# Antibody changes against a class I SAM-dependent methyltransferase

Target, a class I SAM-dependent methyltransferase: MIKKIILDACCGSRMFHFNKHNPSVLFADNREIETTMKDGDKVRHLEVKPDVFHDFTDMPYENETFWHIVFDPPHLIKGGKNSWLIKKYGKLPENWQEVIKKGFDECMRVLKPNGTLIFKWNETQIPVSKILNVIEYQPIYGHKSGKHNKTHWLAFVKMDNNDYL

Starting antibody Fv, with heavy (H:) and light (L:) chains each numbered sequentially: VH: EVQLLESGGGLVQPGGSLRLSCAASGFTLIDHAISWVRQAPGKGLEWVSTISFRGGNTYDAESVKGRFTISRDNSKNTLYLQMNSLRAEDTAVYYCAKLPLKFPSDYGPEPKYPWGQGTLVTVSS VL: QSALTQPRSVSGSPGQSVTISCTGTRSDLRRETSFSWYQQHPGKAPKVIIYDVSKRLSGVPDRFSGSKSGNTASLTISGLQAEDEADYYCSAPVGYDWLFGGGTKVTVL

Structure prediction before any mutation:
Amino acid sequence: MIKKIILDACCGSRMFHFNKHNPSVLFADNREIETTMKDGDKVRHLEVKPDVFHDFTDMPYENETFWHIVFDPPHLIKGGKNSWLIKKYGKLPENWQEVIKKGFDECMRVLKPNGTLIFKWNETQIPVSKILNVIEYQPIYGHKSGKHNKTHWLAFVKMDNNDYL
Amino acid sequence: EVQLLESGGGLVQPGGSLRLSCAASGFTLIDHAISWVRQAPGKGLEWVSTISFRGGNTYDAESVKGRFTISRDNSKNTLYLQMNSLRAEDTAVYYCAKLPLKFPSDYGPEPKYPWGQGTLVTVSS
Amino acid sequence: QSALTQPRSVSGSPGQSVTISCTGTRSDLRRETSFSWYQQHPGKAPKVIIYDVSKRLSGVPDRFSGSKSGNTASLTISGLQAEDEADYYCSAPVGYDWLFGGGTKVTVL
């Protein structure tokens, strides 16, 4: 039996997975979408088909379940409901600080000790510095990507408080 | 030893209110999702309400939504069920319990799923 | 009306095998459904005997086994004994909502 040891907490269309059907990954989201829509002059297909539905601020898993977590939450607070970007990535509510903090704290709850987390954040609307002020953990390293270098990939390890010796 | 102990059941008239308590020992309630489950006389088990880990979101069955409120007091390590607008069909033994979630860890101790012994609530004129 | 359907009763003689089915009909039950089984003797609280489809808790005799095919879980009691006479419930989580079957009374003849 292949055990689900990796959580993708906001899987969307699974864009970043080399194997979109990886049996070791639990693909979760609070949406299920299959649609076609225009993006300017282009016609695009959007498919969000999670293995399970969950609210990432209140995940229905036991403490210390996963060895690795991908956390790619919605990063947009502005945009029309019918825009391609909002459909693709979702929209953060006005209380986004609380939502992001709860989501990250839930990721750390379900992450095993010494487990790892990759946090993806696009700072087009909300600077990454504001996000890092909200979460109580510090990344160990990171890199930028994307057309304008606005997407951050930040790595975290769940360590005990005594790691500072 | 991990234990749950309910109290606060009794006889109440329709439309009345009652608060159940569930004292936890051997573990810290805030670190777990804990539920109320009820069983009417001669009937099966019915999930009633759950309070989630740390964040404290609550989830209620449709049959009790808006009438029952689950809560916890972390300083007393105690779970509560506030029951309002009680009806005859709410007559049951009420259990607090930790219920199995998906994807239990294969590393670490075997999971524990404690149940209390239950407290009887009778709603009758 | 339970969202998980169980037979109302099953019976067997000592030493025989009985099987209890549990069938989910809700569309939000996905193929990753994790069934649990509870045993309840008269006047006692229920206790979990099997979790995550087939895993027995310590202290549960190995004559109890669980399995799943699609949205149907099965509990089998091999080598039926008098103390197995009890009510048995299946359950499945859907997030923090739990479905329970209606229960099955096992009678030992």

All structures and binding outcomes here are computational estimates, and none has been measured.

## Light-chain loops and CDR-H3

Q: L:Gly95 in CDR-L3 just grazes target Pro60. Would L:Gly95Trp strengthen the predicted grip?

A: No, it weakens it greatly, so the starting design remains the reference, the best so far. No reliable pose emerges, and the likeliest explanation is too little room for tryptophan.

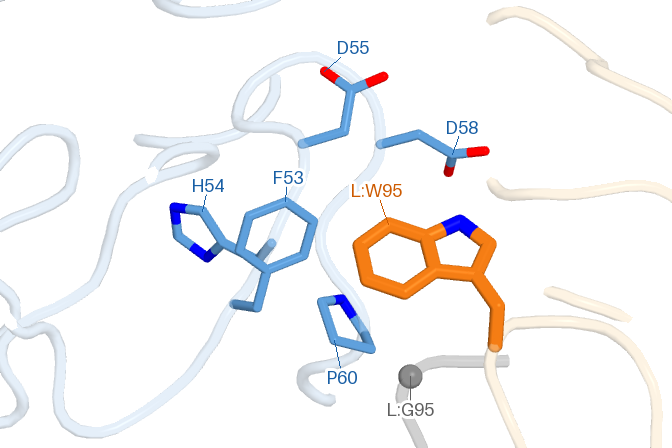
L:Gly95Trp, with the old residue gray, the new one orange, and target Phe53, His54, Asp55, Asp58 and Pro60 blue. Only one of the repeated predictions is pictured each time, with dashes for its possible hydrogen bonds; the description keeps to bonds found in a majority of the models.

Q: L:Glu32 in CDR-L1 brushes target Lys4. Does L:Glu32Asp raise predicted binding?

A: It doesn't; it lowers it sharply, and the reference stands. The pose becomes uncertain. Both side chains are acidic, so reach or loop shape may matter more than charge alone.

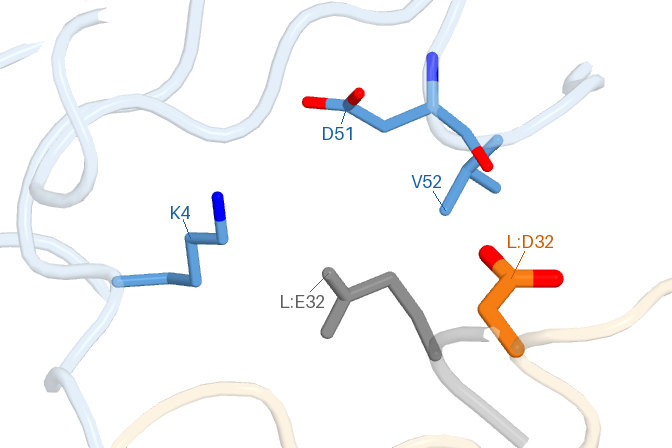
L:Glu32Asp beside target Lys4, Asp51 and Val52.

Q: H:Tyr107 in CDR-H3 rests against target Trp67. L:Tyr96 in CDR-L3 covers target Asp58, Met59 and Pro60 and hydrogen-bonds to the Met59 backbone. Does pairing H:Tyr107Phe with L:Tyr96Asn help or hurt?

A: It hurts predicted binding badly, and the pair is dropped. The complex cannot be modelled with confidence. Losing the light-chain ring is a plausible cause, but this design cannot separate the changes.

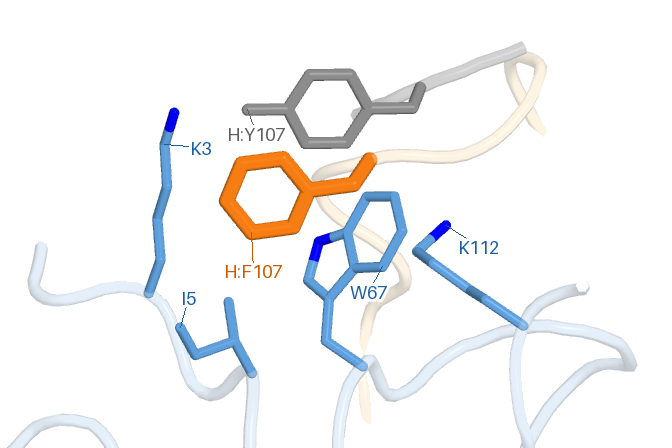
H:Tyr107Phe with target Lys3, Ile5, Trp67 and Lys112.

Q: H:Phe103 in CDR-H3 lies against target Leu26 and Tyr61. In which direction does H:Phe103Tyr push predicted binding?

A: Upward, and this design becomes the reference. The ring now meets target Glu62, which H:Leu101 releases. H:Lys102 picks up target Leu26, and H:Pro104 settles against target Lys4 and Thr65. The hydroxyl probably favors a more polar spot, letting the loop reseat.

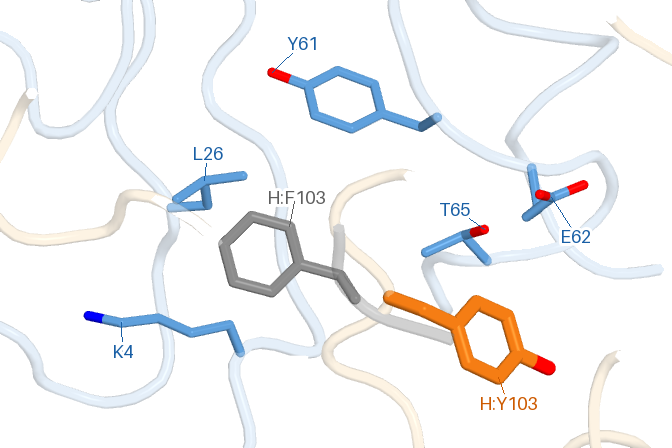
H:Phe103Tyr among target Lys4, Leu26, Tyr61, Glu62 and Thr65.

Q: L:Gly95 still only skims target Pro60. What is the predicted effect of L:Gly95Ile on binding?

A: Negative, so glycine stays. Isoleucine makes fuller contact with target Pro60, but the backbone hydrogen bond from H:Asp31 to target Asn63 disappears. Together with the tryptophan result, this suggests a need for glycine's small size or flexibility.

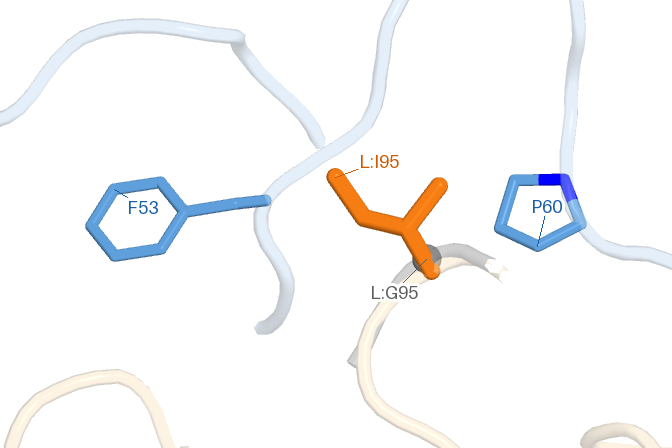
L:Gly95Ile near target Phe53 and Pro60.

Q: L:Arg30 in CDR-L1 forms a salt bridge with target Glu32, hydrogen-bonds to the target Pro50 backbone, and lies along target Asp51, Val52 and Phe53. Would L:Arg30Ser strengthen the grip?

A: No, the predicted grip weakens, and arginine is kept. Serine offers only a hydrogen bond to the target Asp51 backbone. H:Ser105 also loses its bond to target Lys112, and L:Asp28 leaves target Phe53. Arginine's charge and length both seem useful.

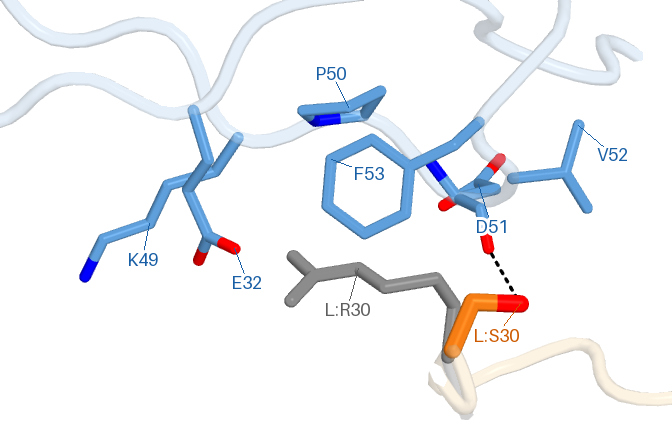
L:Arg30Ser with target Glu32 and the stretch from Lys49 to Phe53.

Q: L:Tyr96 spans target Asp58, Met59 and Pro60 and bonds to the Met59 backbone. Does L:Tyr96Phe raise binding?

A: It doesn't; predicted binding is about flat, and the reference is unchanged. Phenylalanine touches the same residues without the hydrogen bond, suggesting that the ring does most of the work.

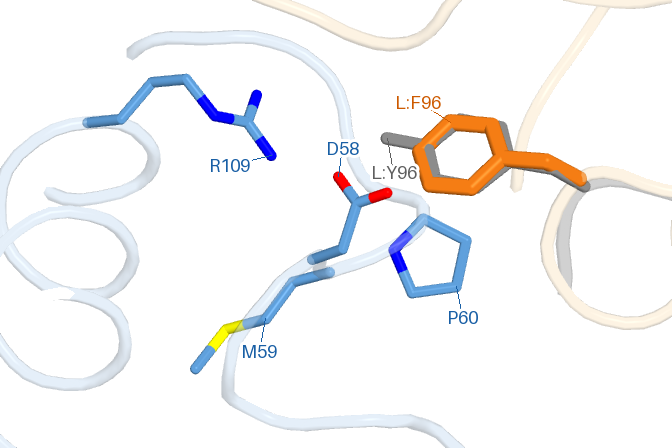
L:Tyr96Phe with target Asp58, Met59, Pro60 and Arg109.

## The heavy-chain face: CDR-H2 and CDR-H3

Q: H:Phe53 in CDR-H2 nestles among target Tyr61, Glu62, Asn63 and Arg109. Does H:Phe53Tyr help or hurt?

A: It hurts predicted binding severely, so phenylalanine stays. There is no dependable pose to inspect, but this site may lack the space or a partner for a hydroxyl.

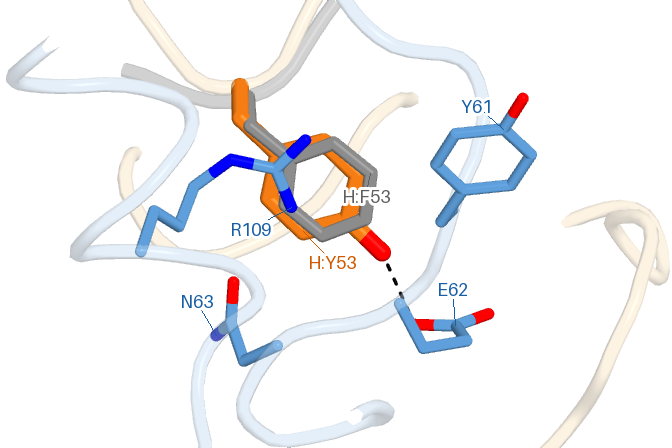
H:Phe53Tyr among target Tyr61, Glu62, Asn63 and Arg109.

Q: In the reference, H:Tyr107 touches target Lys3 and Trp67 and hydrogen-bonds to that lysine. In which direction does H:Tyr107Phe alone push predicted binding?

A: Upward, giving a new reference that also keeps H:Tyr103. H:Phe107 has no consistent contact with the target. H:Tyr103 moves from target Glu62 to Thr65 and Phe66, while H:Pro104 lets go of target Lys4 and Thr65. The gain may therefore come indirectly, through loop rearrangement. It also casts suspicion on L:Tyr96Asn in the earlier pair, although that design still had H:Phe103.

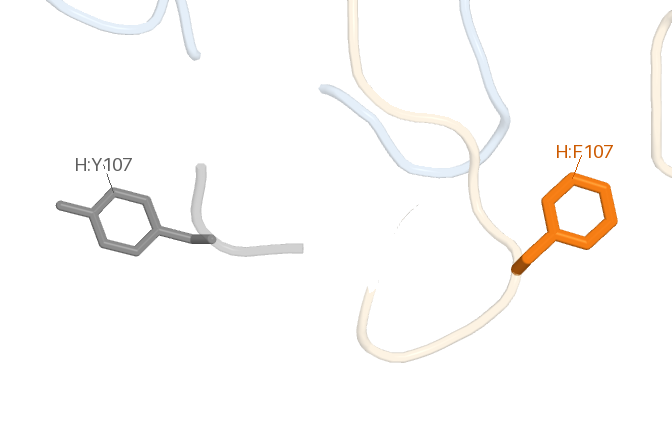
H:Tyr107Phe, with the old binder laid onto the new pose and no target residue near enough to draw.

Q: H:Gly55 in CDR-H2 makes no lasting target contact. What is the predicted effect of H:Gly55Asn?

A: Negative, and the reference holds. Asparagine bonds to the target Thr57 backbone, and H:Lys102 reaches target Val52. However, L:Asp28, L:Arg30 and L:Glu32 lose target Phe53, Val52 and Leu26, respectively. The light-chain losses appear to outweigh the new bond.

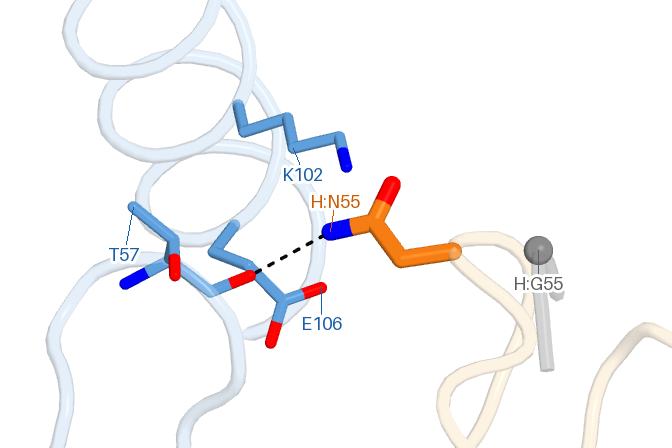
H:Gly55Asn near target Thr57, Lys102 and Glu106.

Q: H:Phe53 contacts target Tyr61, Glu62, Asn63 and Arg109, while H:Leu101 in CDR-H3 leans on target Pro60 and Tyr61. Would H:Phe53Arg with H:Leu101Pro strengthen the grip?

A: No, the predicted grip is far weaker, and neither change is kept. No trustworthy pose results. Arginine could repel target Arg109 and proline could distort the loop, but neither can be singled out.

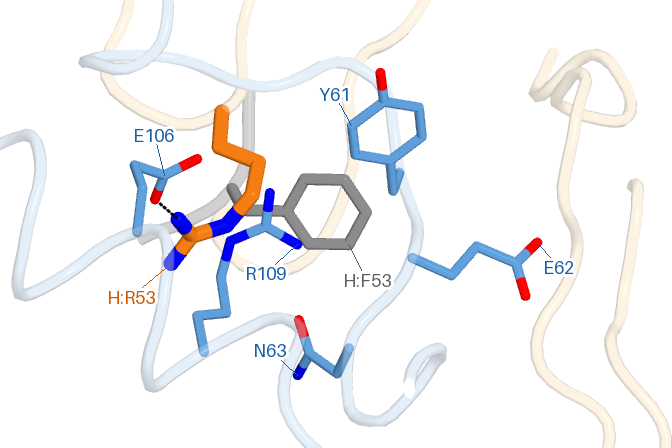
H:Phe53Arg with target Tyr61, Glu62, Asn63, Glu106 and Arg109.

Q: H:Ser52 in CDR-H2 hydrogen-bonds to target Asp58. Does H:Ser52Gln raise predicted binding?

A: It doesn't; it lowers it greatly, so serine remains. Glutamine keeps the bond and presses against target Asp58, but the binder shifts. H:Phe53 loses target Glu62, and H:Tyr103 trades target Thr65 and Phe66 for Leu26. New contacts from H:Ser105 to target Lys112 and from H:Asp106 to target Lys3 do not compensate. The longer side chain probably pushes the binder out of its seat.

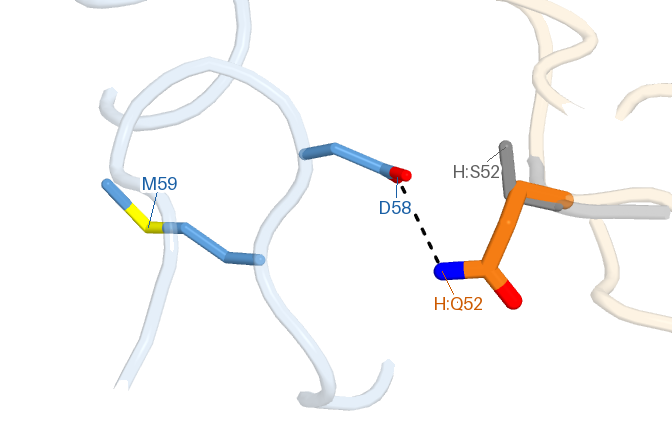
H:Ser52Gln beside target Asp58 and Met59.

Q: H:Tyr103 sits against target Thr65 and Phe66. Does H:Tyr103Arg help or hurt?

A: It hurts predicted binding heavily, and tyrosine stays. The binder's placement becomes unclear. Since phenylalanine and tyrosine both support a defined pose, this position seems to prefer an aromatic ring to a flexible, charged chain.

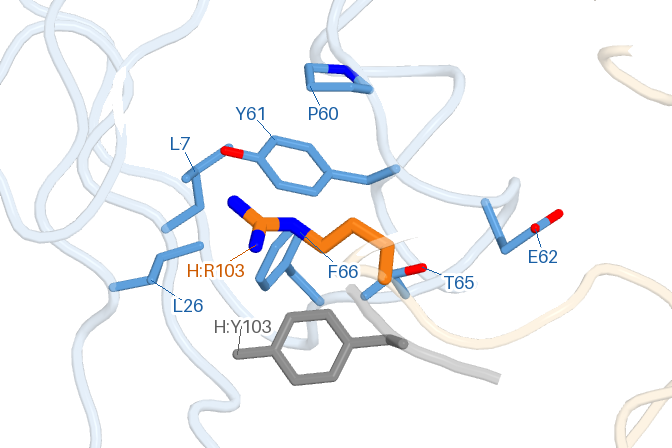
H:Tyr103Arg laid onto the earlier pose, with target Leu7, Leu26, Pro60, Tyr61, Glu62, Thr65 and Phe66.

Q: H:Tyr59 in CDR-H2 rests on target Asp58 and hydrogen-bonds to it. In which direction does H:Tyr59Arg push predicted binding?

A: Steeply downward, leaving the reference in place. Despite its opposite charge, arginine forms no stable contact with that aspartate or the rest of the target, and L:Asp28 loses target Phe53. Tyrosine's rigid ring probably positions its donor in a way arginine cannot match.

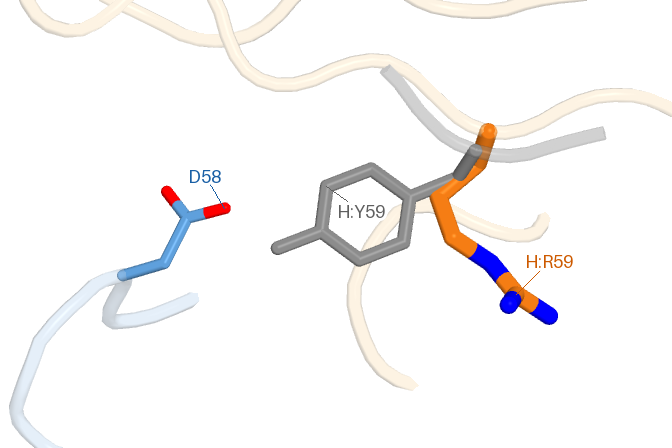
H:Tyr59Arg with target Asp58.

## CDR-L2 and CDR-L3

Q: L:Lys55 in CDR-L2 has no regular target partner, while L:Tyr96 covers target Asp58, Met59 and Pro60 and bonds to the Met59 backbone. What is the predicted effect of L:Lys55Asn with L:Tyr96Phe?

A: Positive, and both changes enter the reference. L:Asn55 still has no steady partner, and L:Phe96 keeps the ring contacts without the bond, so the contacts do not explain the gain. L:Tyr96Phe alone is neutral in an earlier reference, which hints at a role for L:Lys55Asn, but that change is never tested alone.

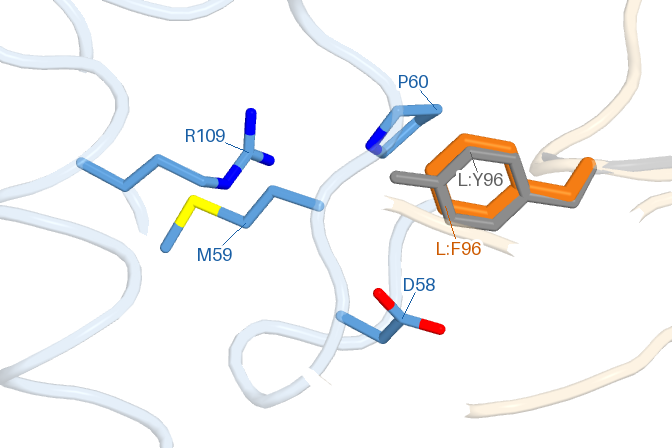
L:Tyr96Phe against target Asp58, Met59, Pro60 and Arg109.

## The whole interface

The best design carries H:Phe103Tyr, H:Tyr107Phe, L:Lys55Asn and L:Tyr96Phe. It is predicted to bind far better than the start, with a confidently modelled interface.

Its sequence: VH: EVQLLESGGGLVQPGGSLRLSCAASGFTLIDHAISWVRQAPGKGLEWVSTISFRGGNTYDAESVKGRFTISRDNSKNTLYLQMNSLRAEDTAVYYCAKLPLKYPSDFGPEPKYPWGQGTLVTVSS VL: QSALTQPRSVSGSPGQSVTISCTGTRSDLRRETSFSWYQQHPGKAPKVIIYDVSNRLSGVPDRFSGSKSGNTASLTISGLQAEDEADYYCSAPVGFDWLFGGGTKVTVL

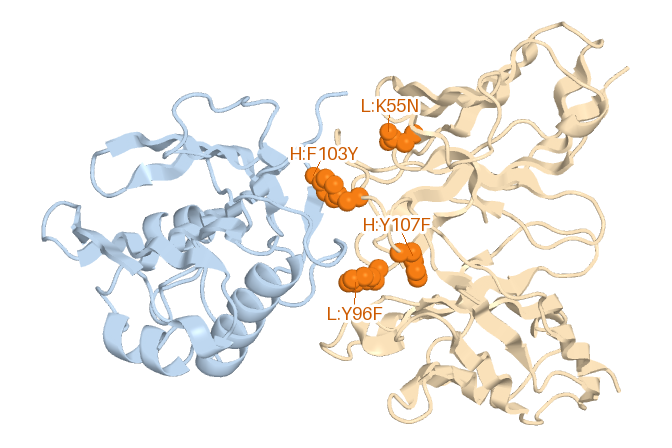
The final complex, with the target pale blue, the binder pale orange and the changed side chains as orange spheres.

The predictions favor aromatic and hydrophobic side chains along the target loop from Asp58 to Phe66. H:Phe53 lies by target Tyr61 and Arg109, H:Leu101 meets target Pro60 and Tyr61, and L:Phe96 covers target Asp58 to Pro60, where tyrosine also serves. In the final model, H:Tyr103 touches target Lys3, Tyr61, Thr65 and Phe66 and bonds to the target Lys4 backbone. Phenylalanine is preferred at H:107, apparently for its effect on the loop.

The favored polar contacts seem to depend on fit. Short H:Ser52 and rigid H:Tyr59 hold target Asp58, long L:Arg30 reaches target Glu32, and L:Glu32 lies against target Lys4, Leu26 and Asp51. Salt bridges from H:Lys98 to target Glu62 and from L:Arg31 to target Asp51 are also modelled, though no design tests them.

The predictions favor keeping glycine at L:95 and H:55. They argue against adding a hydroxyl at H:53, lengthening H:52, shortening L:30 or L:32, and replacing interface rings with arginine. Above all, they favor preserving the fit of both chains over gaining one new contact.